# Editing a minibinder against PhnG

Our target is alpha-D-ribose 1-methylphosphonate 5-triphosphate synthase subunit PhnG, from Burkholderiales.

Target sequence: MTFPHSPPPTPPARARWLAVLAHAPRDLLKRHVESLPSLHFEVLRAPEIGLAMLRGRIGNKGDRFNVGEATITRCVVRHRDGETASIGIGYVLGRDPERVDWIARLDALLQHPRWHDALQADVIAPLAAESARLRASEQRETATSRVHFFNLQPEASS

Starting binder: NTLTVLLPFPDDDDEEDEEIDELFALGFAETLKYYFPNGTVEPNDEFPKSKGIKTYIFTITLQ

In silico complex, binder last:
């Protein structure tokens, strides 16, 4: 076994910051992006809106979810800083081309050693905290709002 | 007691797509956990690639 040239890619931390960014309040995320220095990004895939398909069966007594579709938006950019290049991706449920562009740029910079620690502390941690606060409030108000995202209807109502 | 999510995406046969595909699976699984906190979310291998389309599969096991 020799030392690898780099650590294994795709640490759980990246999956976490992508999820945090995908659920961040839009106005807060925009504010953080506007405070970033002007950097050049190559667009590898412009924001694209697509569909996801949903299939399911729930319960033994005929409670079933209808087959449905959900909108998704995706974007891919590259940031190059001399010898370092990073591919950033943006991914959200729903139609939000601006958000995925912001997320992709932040994802690329989060992989860069120059910006990683600052962005984790100044952007990801505060957004994660606000999302946790909002989630706690929603759980107190209603448990059924979580199914609304996929536009699902239990057959028990028929 | 399962829910299956299929995400068909355009695919351009680039080596970078493999890394991007893995990142999508990880990020999307975290998104599904947000909406199904009482369930278990497992990203599965994609369906066989058809011309220009790559499909990701996620299985949600509900309690």
């Amino acid at each position: 076994m020799t030392f690898p040239h780099s650590p294994p890619p795709t640490p759980p931390a990246r999956a976490r910051w992508l999820a945090v960014l995908a659920h961040a309040p839009r106005d807060l995320l925009k504010r953080h992006v506007e405070s970033l220095p002007s950097l050049h990004f190559e667009v590898l895939r412009a924001p694209e809106i697509g569909l996801a398909m949903l299939r399911g069966r729930i319960g033994n007594k005929g409670d079933r979810f209808n087959v449905g579709e959900a909108t998704i938006t995706r974007c891919v950019v590259r940031h190059r800083d001399g010898e370092t290049a990073s591919i950033g991706i943006g991914y959200v449920l729903g139609r939000d081309p601006e958000r995925v562009d912001w997320i992709a740029r932040l994802d690329a910079l989060l992989q860069h050693p120059r910006w990683h620690d600052a962005l984790q502390a100044d952007v990801i941690a505060p957004l994660a905290a606000e999302s946790a606060r909002l989630r706690a409030s929603e759980q107190r108000e209603t448990a059924t709002s979580r199914v609304h995202f996929f536009n699902l209807q239990p057959e028990a109502s028929s | 007691n399962t829910l299956t999510v299929l995400l068909p995406f355009p695919d351009d046969d680039d080596e970078e797509d493999e890394e991007i595909d893995e990142l999508f699976a990880l990020g999307f699984a975290e998104t599904l956990k947000y909406y199904f906190p009482n369930g278990t979310v497992e990203p599965n291998d994609e369906f066989p690639k058809s011309k220009g389309i790559k499909t990701y599969i996620f299985t949600i096991t509900l309690q």

However plausible they seem, all the structures and binding effects here are computed, not measured.

## The binder's helix

We begin with Thr31→Tyr, and this mutant ranks higher than the starting design. The threonine rests against the target's His23 and Leu93. Tyrosine reaches the target's Tyr91 and Phe149 instead, and the binder shifts, bringing its Phe9 against target residues Glu48, Ile49 and Gly50. A large ring probably suits those aromatic neighbours. We carry Tyr31 forward in the running best.

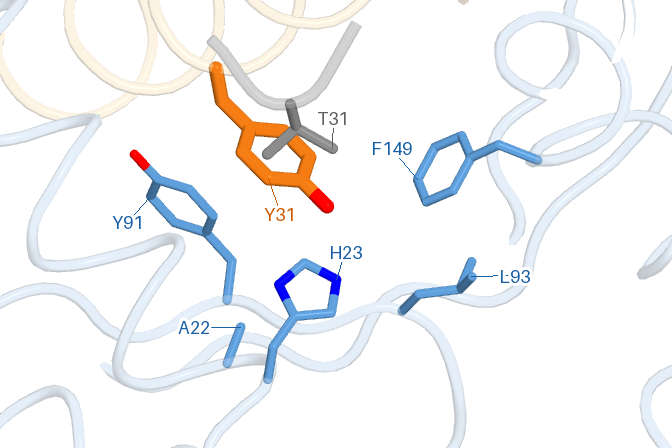
Thr31→Tyr, with the old side chain gray, the new one orange, and target residues including His23, Tyr91 and Phe149 blue. Only one of the repeated predictions is pictured each time, with dashes for its possible hydrogen bonds; the text counts only contacts that most of the models share.

A turn earlier, Gly27→Ile is predicted to be harmful. The glycine backbone hydrogen-bonds to the target's Tyr91. Isoleucine trades that bond for packing against target Ala15 and Tyr91, while the binder moves and its Leu7 leaves target Ala52 and Ile72. The helix seems to need a close approach here.

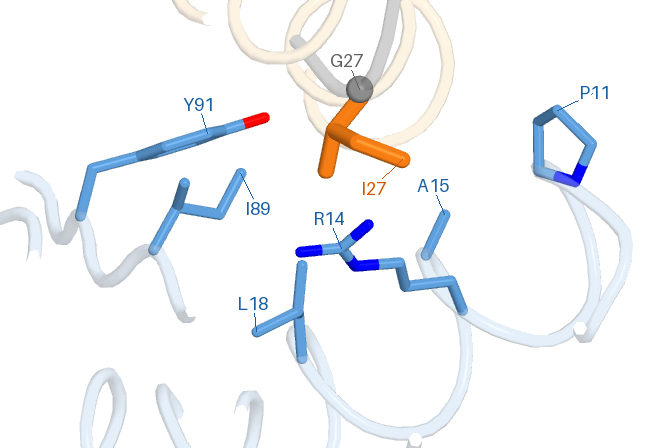
Gly27→Ile beside the target's Ala15 and Tyr91.

Next door, Phe28→Val is far less likely to bind, by the model. Phenylalanine lies against the target's Tyr91; with valine, the binder cannot be placed reliably. Valine is short and branches at its beta carbon, which may cost both reach and helix stability.

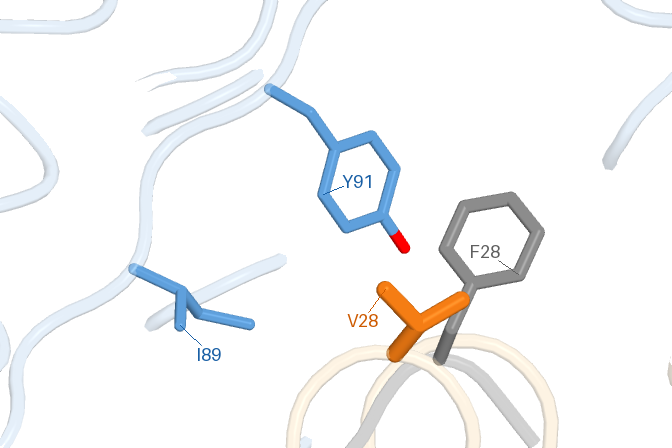
Phe28→Val with the target's Ile89 and Tyr91.

## The paired strand and the helix alongside

On the binder's first strand, Leu7→Phe ranks lower. Both side chains touch the target's Ala52 and Ile72, but phenylalanine loses target Gly50, and the binder's Phe9 comes away from target Glu48 and Ile49. Perhaps the rigid ring disturbs its neighbour's fit.

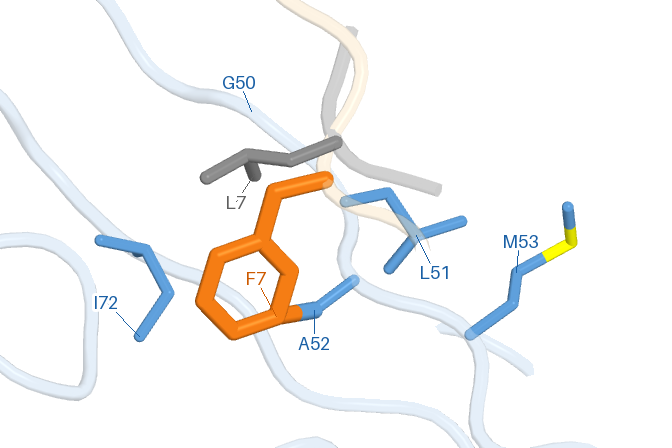
Leu7→Phe near the target's Gly50, Ala52 and Ile72.

Back on the helix, Glu30→Trp is predicted to be harmless, with no gain. Contact with the target's Ala15 remains, while target Pro12 replaces Pro11. With such different side chains faring alike, this position probably contributes little. We keep glutamate.

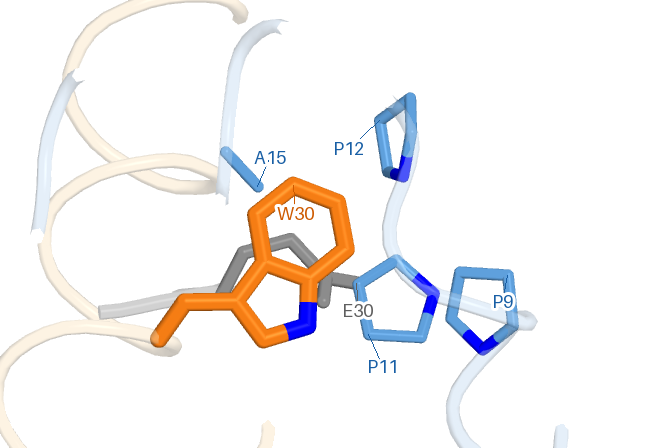
Glu30→Trp beside the target's Pro11, Pro12 and Ala15.

Leu6→Ile ranks about level with the running best, so leucine stays. Either residue touches the target's Arg55 and forms a backbone hydrogen bond with target Met53. That is strand pairing, which isoleucine generally accommodates well.

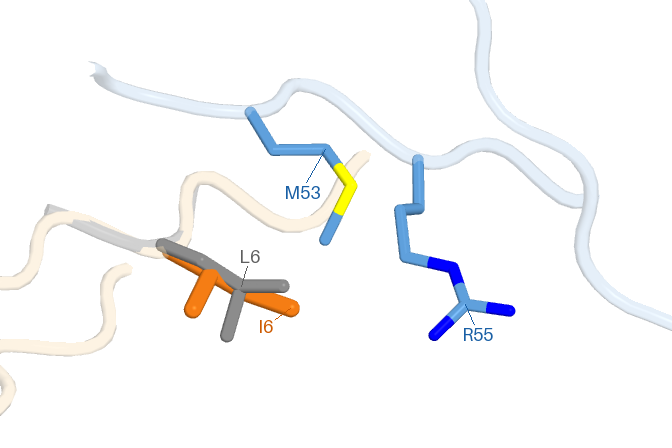
Leu6→Ile with the target's Met53 and Arg55.

On the same strand, Thr4→Tyr is predicted to be tolerated, but no better. The backbone bond to the target's Arg55 survives, and tyrosine adds a hydrogen bond to target Arg57 and contact with target Arg64. Extra contacts need not bring a benefit, and we keep threonine.

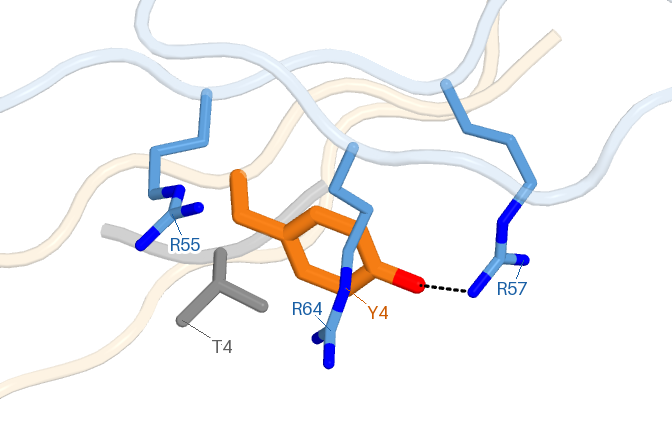
Thr4→Tyr among the target's Arg55, Arg57 and Arg64.

## Across the target's sheet

With Tyr56→Gln, on the binder's third strand, we expect a weaker binder. Tyrosine hydrogen-bonds to the target's Arg74, whereas glutamine finds no lasting partner. The binder shifts, its Leu7 loses target Ala52 and Ile72, and its Asp11 approaches the similarly charged target Glu48. Glutamine can form hydrogen bonds too, but may lack the reach.

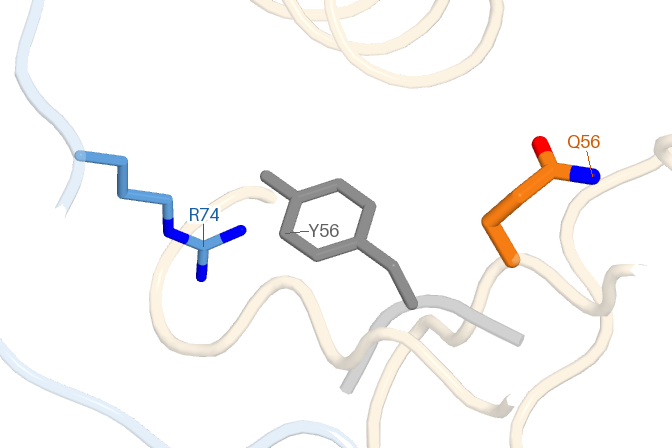
Tyr56→Gln and the target's Arg74.

Now Phe28→Met, in the helix: this mutant ranks lower. Methionine keeps the target's Tyr91, adds a backbone hydrogen bond to it, and reaches target Ile72. Elsewhere, the binder's Phe9, Ile20 and Tyr31 lose target Ile49, Arg45 and Phe149, respectively. These mixed changes offer no clear explanation.

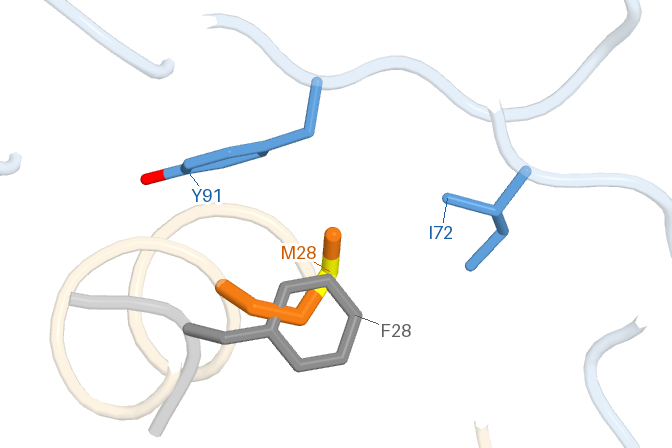
Phe28→Met beside the target's Ile72 and Tyr91.

In the loop before the helix, Asp14→Met is about as likely to bind as the running best, by the model. A salt bridge to the target's Arg45 gives way to hydrophobic contact with target Leu44. It looks like an even trade, and aspartate stays.

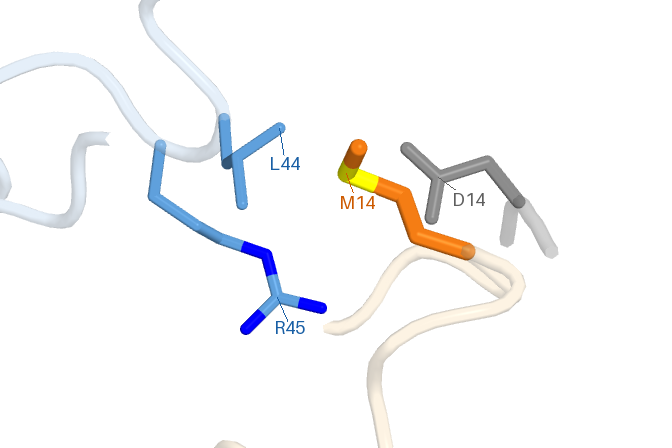
Asp14→Met with the target's Leu44 and Arg45.

## The helix's C-terminal part and the loop beyond

Tyr31→Leu is predicted to be damaging. Leucine retains the target's Tyr91 and touches its His23 and Leu93, but misses its Phe149. The binder's Phe9 also loses target Glu48 and Ile49. Hydrophobic character alone apparently cannot replace the longer, aromatic tyrosine.

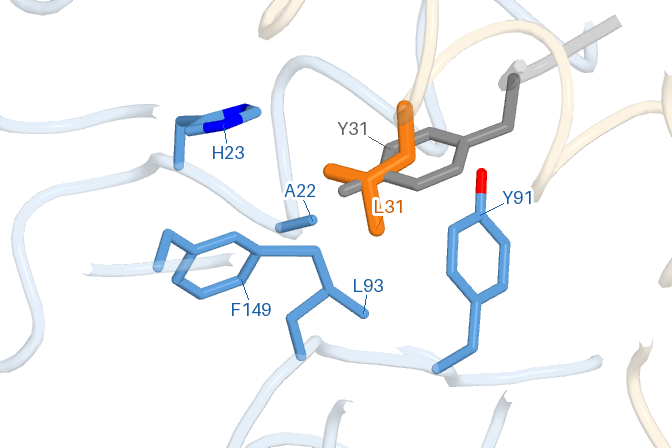
Tyr31→Leu among the target's His23, Tyr91, Leu93 and Phe149.

The loop mutant Pro37→Ala ranks far lower. Proline only grazes the target's Arg146, yet alanine leaves us without a dependable model of the complex. That contact hardly explains the drop; proline's rigidity may instead hold the binder's loop in shape.

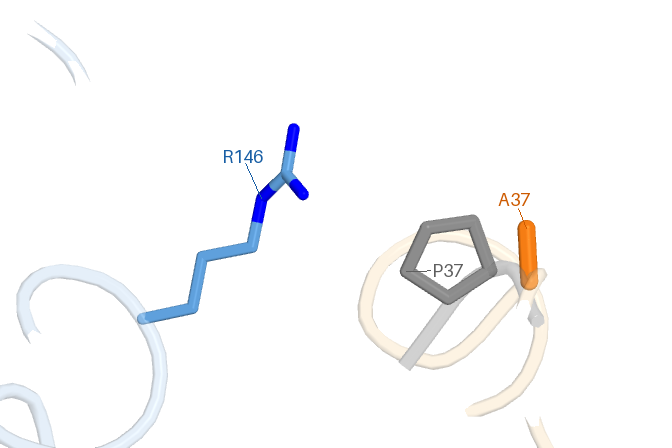
Pro37→Ala, laid onto the earlier design's pose, near the target's Arg146.

## Around the target's Arg45 and Glu48

Phe9→Trp is expected to give a weaker binder. From the first strand, phenylalanine covers the target's Glu48, Ile49, Gly50 and Arg74. Tryptophan exchanges target Ile49 for Ile72 and hydrogen-bonds to Glu48, while the binder's Tyr31 moves from target Phe149 to Leu93. The larger ring may fit less comfortably, though the contacts don't settle it.

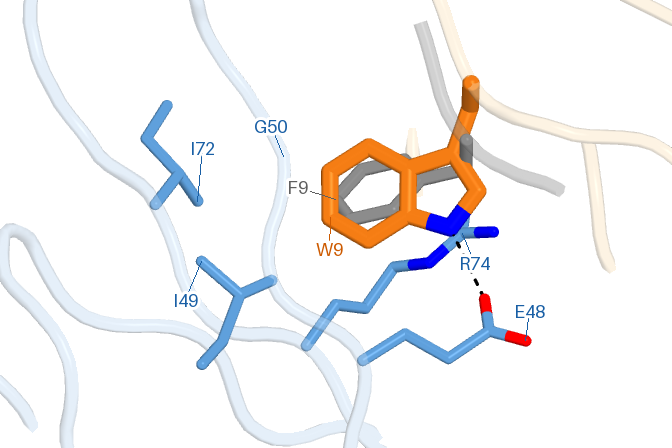
Phe9→Trp with the target's Glu48, Ile49, Gly50, Ile72 and Arg74.

Early in the helix, Asp17→Ala is predicted to be advantageous. Aspartate forms a salt bridge with the target's Arg45, which alanine merely brushes, so the contacts don't account for the gain. Alanine may stabilize the helix or ease repulsion in this very acidic stretch of the binder. Ala17 joins Tyr31 in the running best.

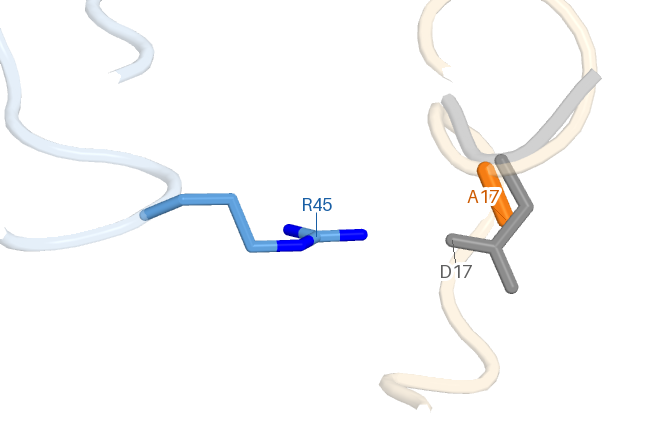
Asp17→Ala near the target's Arg45, with the old binder laid onto the new pose.

## Along the helix's contact face

Leu23→Trp makes the design far less likely to bind, by the model. Leucine sits against Ile89 in the target's sheet. Tryptophan instead meets target Pro8, Pro11 and Arg14, and distant contacts disappear, including that of the binder's Phe9 with target Glu48. The double ring may be too bulky here.

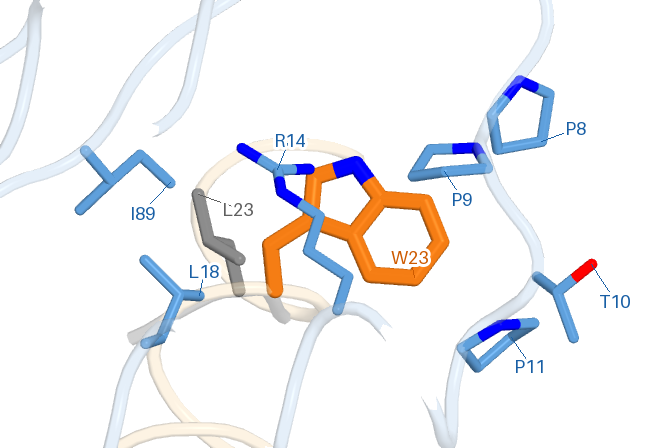
Leu23→Trp among the target's Pro8, Pro11, Arg14 and Ile89.

At the same position, Leu23→Tyr ranks about the same as the running best. Tyrosine also leaves the target's Ile89 for its Arg14, but other contacts hold. This suggests that tryptophan's trouble lies in wider disruption more than in losing Ile89. We keep leucine.

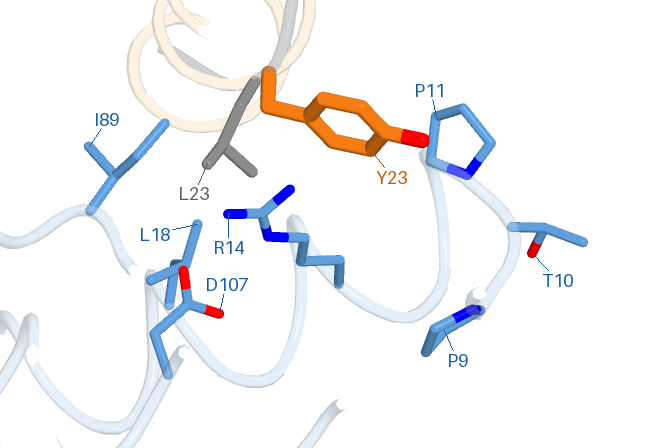
Leu23→Tyr with the target's Arg14 and Ile89.

Tyr31→Glu is predicted to be very harmful. Packing against the target's Ala22, Tyr91 and Phe149 is replaced by a hydrogen bond to its His23. The binder shifts, and its Leu7 loses target Ala52. A charged carboxylate probably suits this largely hydrophobic patch poorly.

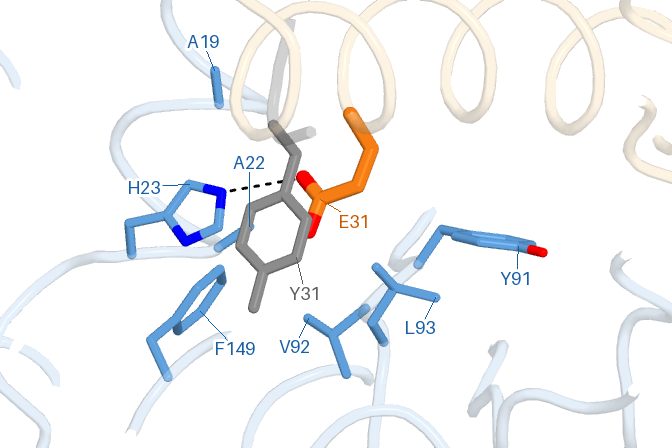
Tyr31→Glu among the target's Ala22, His23, Tyr91 and Phe149.

From Phe28→Ile we expect a far weaker binder. In the running best, phenylalanine touches the target's Ile72 and Tyr91; with isoleucine, no trustworthy arrangement emerges. Isoleucine shares valine's beta branch, strengthening the suspicion that this shape is unwelcome here.

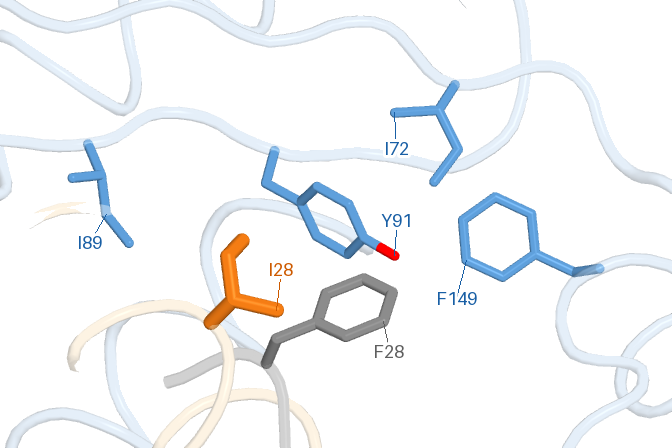
Phe28→Ile near the target's Ile72, Ile89 and Tyr91.

Phe28→Met, now in the presence of Ala17, ranks higher and becomes the running best. Methionine keeps the target's Ile72 and Tyr91, while the binder's Tyr31 gives up target Phe149 and gains Val92 and Leu93. A flexible side chain may let the helix settle differently. But this same edit ranks lower with Asp17, so its predicted value depends on the background, for reasons the contacts leave unclear.

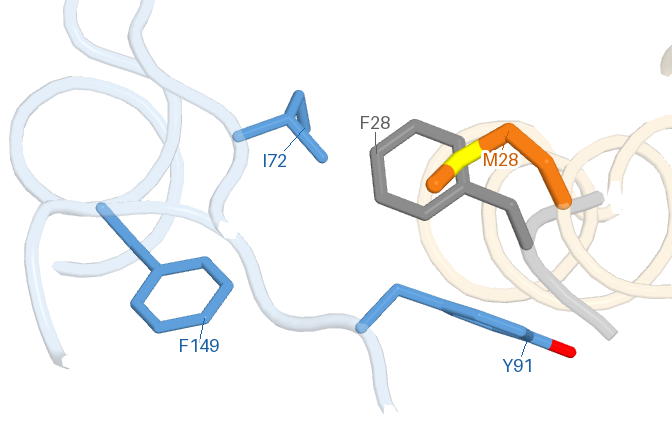
Phe28→Met with the target's Ile72, Tyr91 and Phe149.

## The whole interface

The overall best design combines Thr31→Tyr, Asp17→Ala and Phe28→Met. It ranks far higher than the start, and its interface is predicted with confidence.

Final binder: NTLTVLLPFPDDDDEEAEEIDELFALGMAEYLKYYFPNGTVEPNDEFPKSKGIKTYIFTITLQ

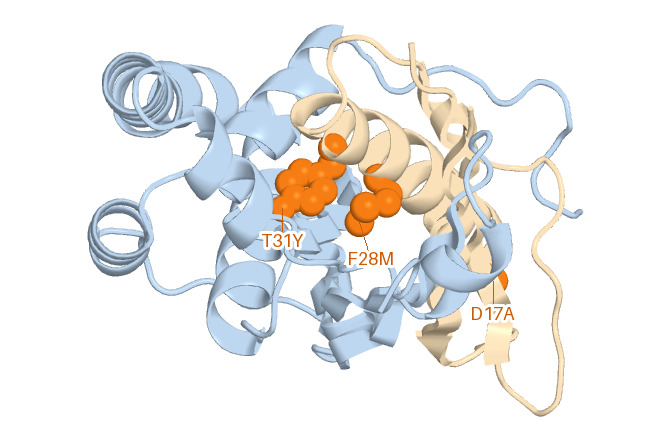
The final complex, with the target pale blue, the binder pale orange, and the side chains that differ from the start as orange spheres.

So what does this target want? The predictions favor a binder strand whose positions 2, 4 and 6 pair through their backbones with target Arg57, Arg55 and Met53, with some side-chain freedom at 4 and 6. They prefer the binder's Leu7 and Phe9 to larger replacements, and its Tyr56 for reaching target Arg74.

On the binder's helix, they favor glycine at 27, methionine or phenylalanine at 28, and tyrosine at 31, all gathered around target Tyr91. Alanine is preferred to aspartate at binder position 17, and methionine leads at 28 only alongside it.

They advise against bulk at binder position 27, beta branching at 28, negative charge at 31, tryptophan at 23, and giving up Pro37, however little of the target that proline touches.